Review of a minibinder against the TNT 1-94-like beta-barrel domain

The surface this binder covers is a strip of beta-barrel: exposed strand edges, small and greasy side chains, and a scatter of positive charge. The target is the Retrovirus-related Pol polyprotein from transposon TNT 1-94-like beta-barrel domain-containing protein of Cephalotus follicularis, possibly one domain of it. Both the structures and the verdicts on binding below are computed, and no experiment stands behind them.

Target sequence: MFMIELNLALTRRSSWVLDTGCGTNLCNSLQGLRNVRKLGTGDLELRLGDGSRIIAEAVGIYDVTLCNGYVLILDPCYFISNVVRNIISVSYLRNLGLEIRFQDIRCFAYSDNVCVGNGFIDNGLFVLTQPKILSIERSNRKDKEKLN

Starting binder, 94 residues: EKTLKLKGKPKNGFVKFPKSDIEKAAKVEDVVLEVTQSFDDGDVTIELTFDPDDLEDVSALAINLTDDDGDSYTVYVAEDPEGLSVRVKKNKKN

In the starting model, binder strand 6 (residues 60 to 67) runs along target residues 132 to 139, joined largely by backbone hydrogen bonds. Beside it, binder strand 7 lies over the target's Cys67, Asn68 and Gly69, with Glu79 forming a salt bridge to the target's Arg106. Binder Phe14 adds contacts to the target's Asn68 and Val114. This design is the first reference, and each mutant is compared with the reference of its moment.

Mutant 1. Entry for L61I; relative to the reference, predicted binding deteriorates. In the reference, binder Leu61, on strand 6, rests against the target's Lys132. The mutant's model is too uncertain to show what Ile61 does instead. Both side chains are hydrophobic and equal in size, so the difference probably lies in their shape. The reference stays.

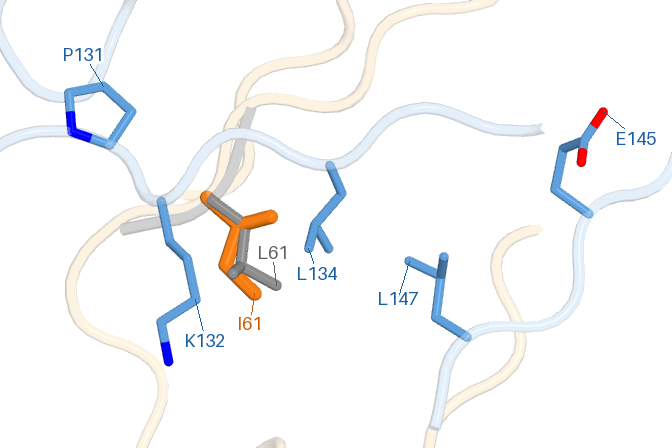
Close-up of L61I, old side chain gray and new one orange, with the target's Pro131, Lys132, Leu134, Glu145 and Leu147 in blue. In every panel, a dashed line is a polar contact in that particular model; the text counts only contacts that most of the models share.

Mutant 2. The modeled complex suggests that F50S, versus the reference, loosens binding to the target by a wide margin. Binder Phe50, on strand 5, has no lasting contact with the target, and no reliable contacts can be read for Ser50. The interface therefore doesn't explain the loss; perhaps a large aromatic side chain here supports the binder itself, which a small polar one cannot do. The reference is unchanged.

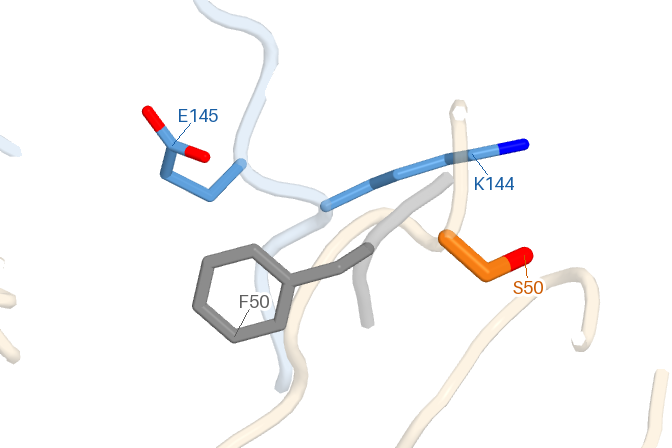
Close-up of F50S, with the mutant laid onto the earlier design's pose and the target's Lys144 and Glu145 drawn.

Mutant 3. In terms of predicted binding, E47N is a step backward from the reference. Binder Glu47, also on strand 5, only grazes the target's Lys142 and Asp143, and the contacts of Asn47 are not resolved. Asn is neutral, so a mild attraction to Lys142 may be what goes missing. The mutation is not kept.

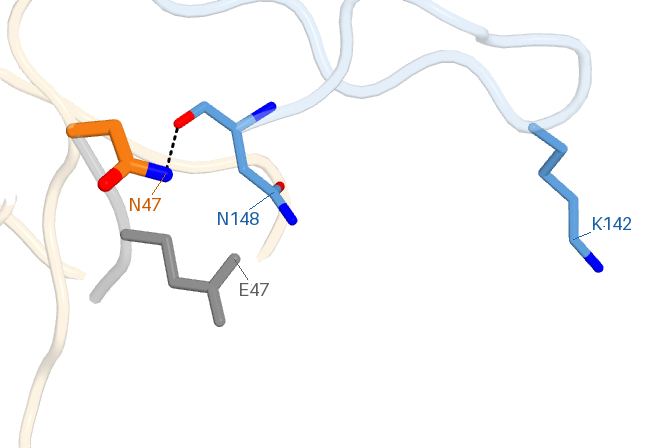
Close-up of E47N, with the target's Lys142 and Asn148 drawn.

Mutant 4. Entry for A60I, D67E and A78R together; relative to the reference, predicted binding deteriorates sharply. In the reference, binder Ala60 (strand 6) sits against the target's Cys67 and Pro131 and shares a backbone hydrogen bond with Lys132; binder Asp67 (strand 6) touches Ser139; binder Ala78 (strand 7) meets Cys67. None of the replacements has a dependable modelled position. Two small side chains become bulky at once, which may crowd the area around Cys67, but the mutant cannot say which mutation does the damage. All three are dropped.

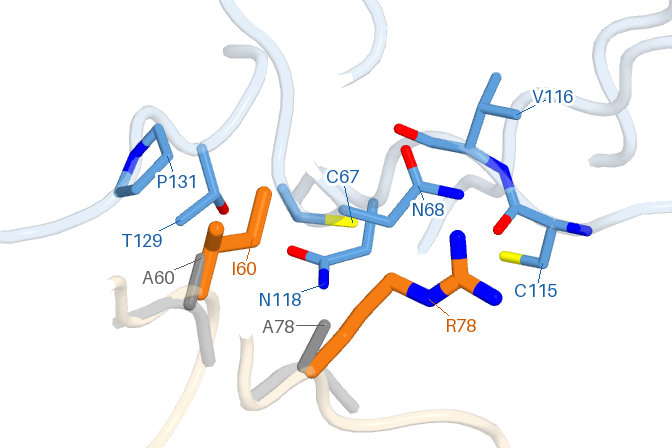
Close-up of A60I and A78R, laid onto the earlier design's pose, with the target's Cys67, Asn68, Cys115, Val116, Asn118, Thr129 and Pro131 drawn.

Mutant 5. The modeled complex suggests that A60P, versus the reference, greatly loosens binding to the target. This time position 60 changes alone. The reference's Ala60 pairs through its backbone with the target's Lys132 while touching Cys67 and Pro131; the model gives no trustworthy contacts for Pro60. Proline lacks the backbone N-H of other residues and usually suits a paired strand poorly, a likely reason for the loss. Ala60 remains.

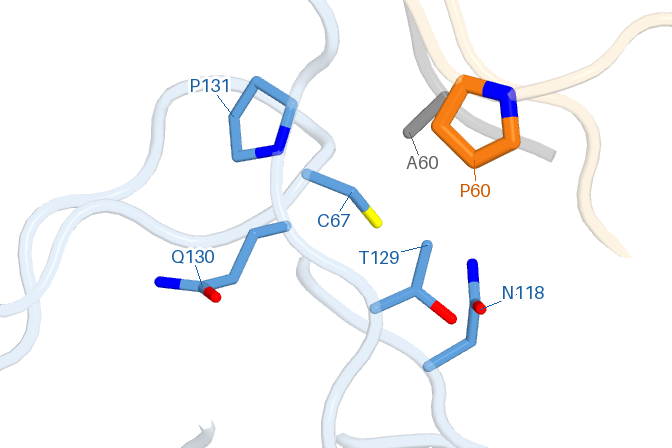
Close-up of A60P, with the target's Cys67, Asn118, Thr129, Gln130 and Pro131 drawn.

Mutant 6. In terms of predicted binding, D54A is a step backward from the reference. Binder Asp54, on helix 2, lies against the target's Leu147 near the edge of the interface. Where Ala54 settles is unclear, but its shorter side chain probably reaches Leu147 less well. Asp54 stays in the reference.

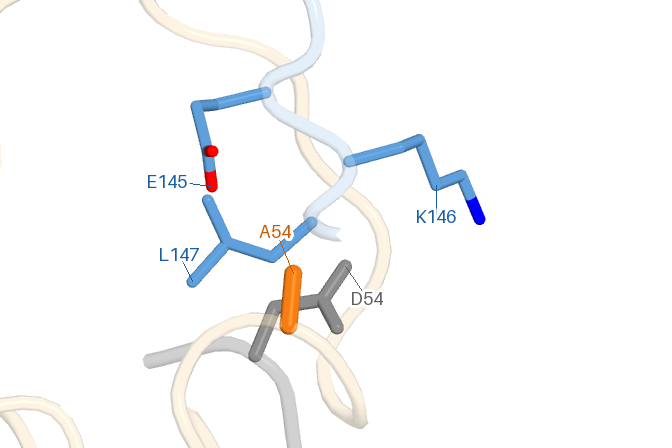
Close-up of D54A, laid onto the earlier design's pose, with the target's Glu145, Lys146 and Leu147 drawn.

Mutant 7. Entry for A78W; relative to the reference, predicted binding improves. Binder Ala78, on strand 7, touches only the target's Cys67. Trp78 keeps that contact, adds one to Asn68, and its side chain hydrogen-bonds to the backbone of Cys115. Elsewhere, binder Ala62 gains contact with Pro131 while Phe14 loses Asn68. The broad aromatic surface, with one polar group, plausibly accounts for the gain. A78W is carried forward into a new reference.

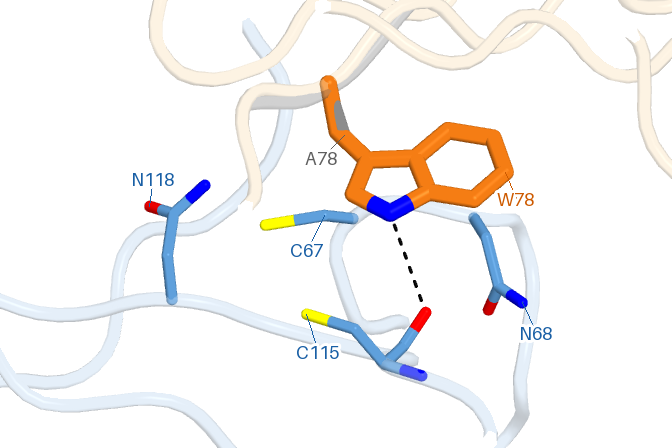
Close-up of A78W, with the old binder laid onto the new pose and the target's Cys67, Asn68, Cys115 and Asn118 drawn.

Mutant 8. The modeled complex suggests that P81I, versus the reference, loosens binding to the target severely. Binder Pro81, in the loop after strand 7, rests on the target's Phe108. The mutant's model leaves the contacts of Ile81 undetermined. Since isoleucine is hydrophobic too, loss of greasy character doesn't explain the result, and the contacts offer no better answer. Pro81 stays.

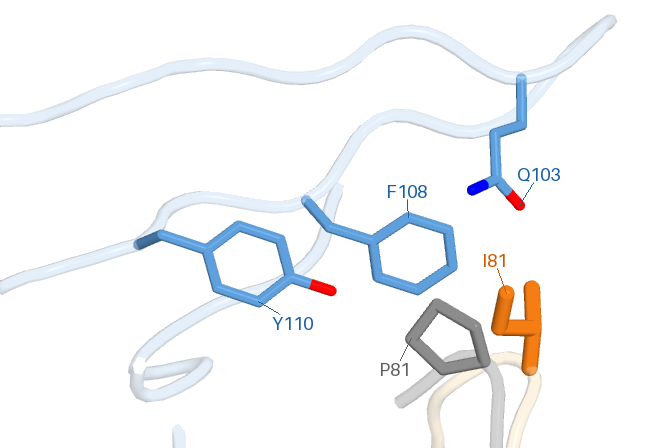
Close-up of P81I, laid onto the earlier design's pose, with the target's Gln103, Phe108 and Tyr110 drawn.

Mutant 9. In terms of predicted binding, D43E is a long step backward from the reference. Binder Asp43, on strand 5, has no stable contact with the target, and none can be assigned to Glu43. The charge is the same and the side chain only slightly longer, so the cause remains open. The mutation is discarded.

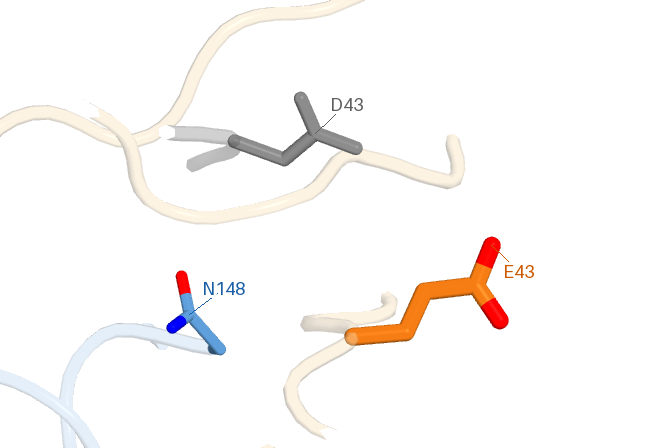
Close-up of D43E, laid onto the earlier design's pose, with the target's Asn148 drawn.

Mutant 10. Entry for Y76D; relative to the reference, predicted binding deteriorates heavily. Binder Tyr76, on strand 7, covers the target's Cys67, Asn68 and Gly69. The model doesn't place Asp76 with any confidence. A small charged side chain cannot replace the broad aromatic face, which probably explains the drop. Tyr76 is retained.

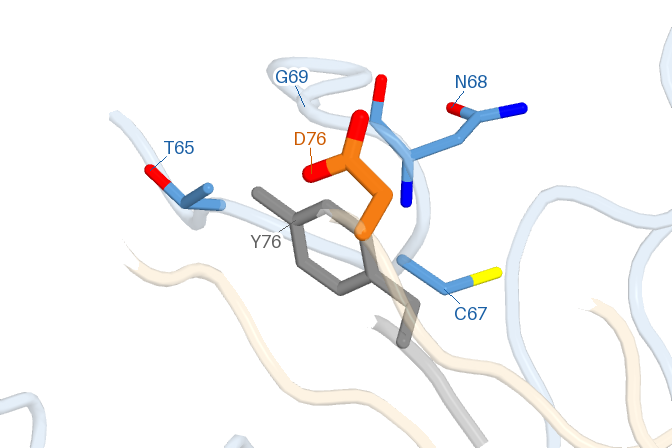
Close-up of Y76D, with the target's Thr65, Cys67, Asn68 and Gly69 drawn.

Mutant 11. The modeled complex suggests that E79P, versus the reference, loosens binding to the target. Binder Glu79, on strand 7, forms a salt bridge with the target's Arg106, and its backbone hydrogen-bonds to Asn118. Pro79 has only faint contact with Arg106, Phe108, Cys115 and Asn118. Losing the negative charge opposite Arg106 is a likely cost. Glu79 stays.

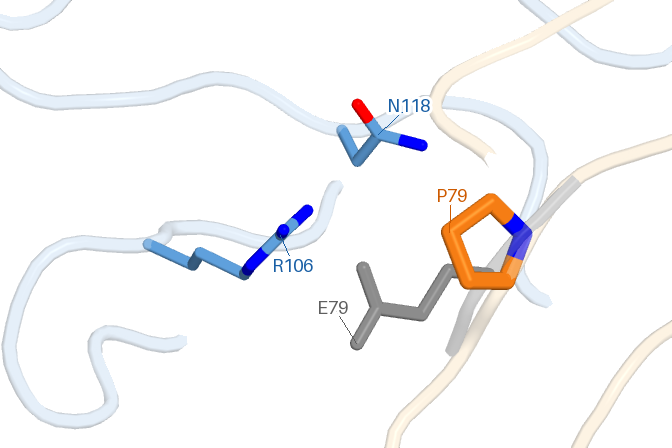
Close-up of E79P, with the target's Arg106 and Asn118 drawn.

Mutant 12. In terms of predicted binding, F14Y is an improvement over the reference. Binder Phe14, on strand 3, lies against the target's Val114. Tyr14 keeps that contact and adds a hydrogen bond to Asn68, although binder Ala62 loses its contact with Pro131. The added hydroxyl probably helps by giving polar Asn68 a partner. F14Y joins A78W in the reference.

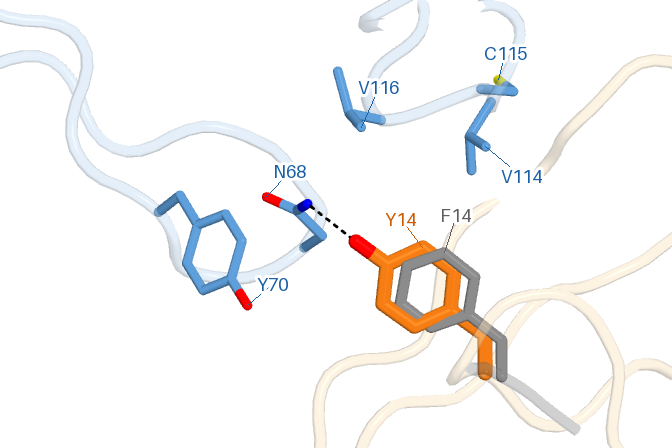
Close-up of F14Y, with the target's Asn68, Tyr70, Val114, Cys115 and Val116 drawn.

Mutant 13. Entry for L65R; relative to the reference, predicted binding improves. Binder Leu65, on strand 6, touches the target's Phe2, Ile4 and Ile136, whereas Arg65 retains only a light touch on Ile136. The binder also shifts: Glu47 loses its contacts with Phe2, Met3 and Ile4, while Tyr76 gains Pro131 and Pro81 gains Cys115. The local losses don't explain the gain; the new contacts elsewhere may contribute. L65R is carried forward.

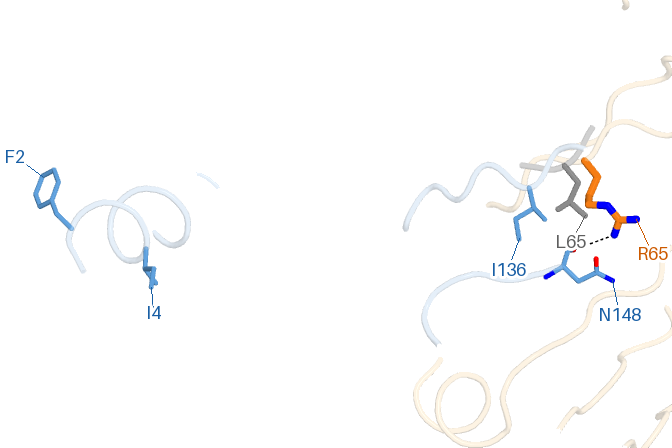
Close-up of L65R, with the target's Phe2, Ile4, Ile136 and Asn148 drawn.

Mutant 14. The modeled complex suggests that V28D, versus the reference, loosens binding to the target. Binder residue 28, in a loop, makes no lasting contact as either Val or Asp. Yet the pose moves, and binder Asn12 loses Val114, Tyr14 its hydrogen bond to Asn68, and Tyr76 its contact with Pro131. Those losses fit the poorer result, though how a distant loop residue causes them is unclear. Val28 stays.

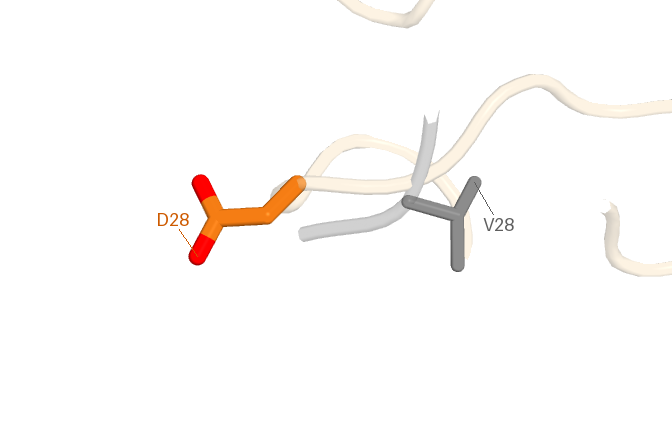
Close-up of V28D, with the old binder laid onto the new pose and no target residue near enough to be drawn.

Mutant 15. In terms of predicted binding, the combination V58I, D67K and Y76F is an improvement over the reference. Binder residues 58 (loop) and 67 (strand 6) have no stable target contact before or after. Phe76 keeps all of Tyr76's contacts, with Asn68, Gly69 and Pro131, so the aromatic ring appears to matter more there than the hydroxyl. Which mutation brings the gain cannot be separated. All three are carried forward.

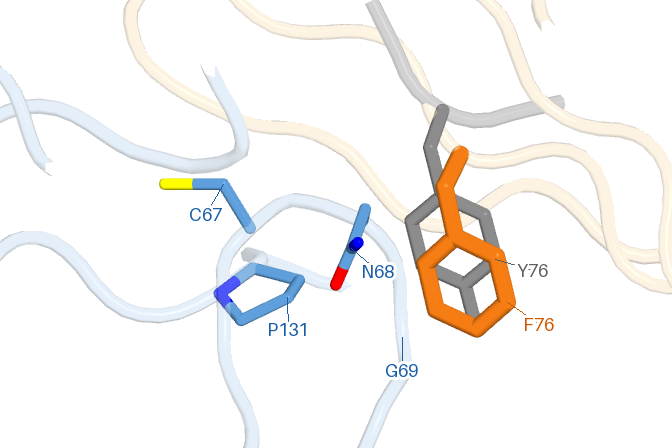
Close-up of Y76F, with the target's Cys67, Asn68, Gly69 and Pro131 drawn.

This last mutant is the best design overall, and its predicted binding is far better than the starting design's. It carries F14Y, V58I, L65R, D67K, Y76F and A78W.

Final binder: EKTLKLKGKPKNGYVKFPKSDIEKAAKVEDVVLEVTQSFDDGDVTIELTFDPDDLEDISALAINRTKDDGDSYTVFVWEDPEGLSVRVKKNKKN

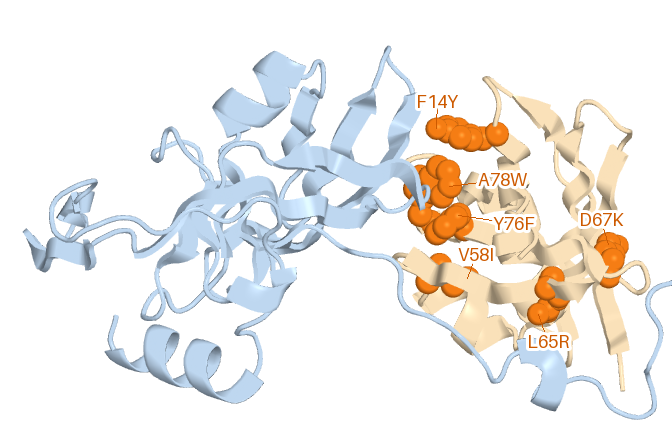
The whole final complex, target pale blue and binder pale orange, with the side chains that differ from the start shown as orange spheres.

What this target wants from a binder, as far as the predictions go, is aromatic cover over Cys67, Asn68 and Gly69, framed by a well-paired strand. Binder positions 76 and 78 carry much of that cover. At 76 they favor an aromatic side chain, Tyr or Phe, and disfavor Asp. At 78 they favor Trp over Ala; Arg appears only in a poor combination, so its own effect is unknown. At 14, Tyr is favored over Phe, touching Val114 while hydrogen-bonding to Asn68.

Along strand 6, the predictions favor a small residue at 60, where the backbone pairs with Lys132. Proline does badly there, and isoleucine is suspect but untested alone. Leu is preferred to Ile at 61. At 65, Arg is preferred to Leu, for reasons the contacts leave unclear.

Near Arg106, a negative charge at 79 is worth keeping, and Pro81 beside Phe108 and Cys115 is better left alone. At the edge, Asp54 and Glu47 are preferred to the replacements tried. Positions without steady target contact still matter: the predictions favor keeping Val28, Asp43 and Phe50, while V58I and D67K are supported only as part of a group.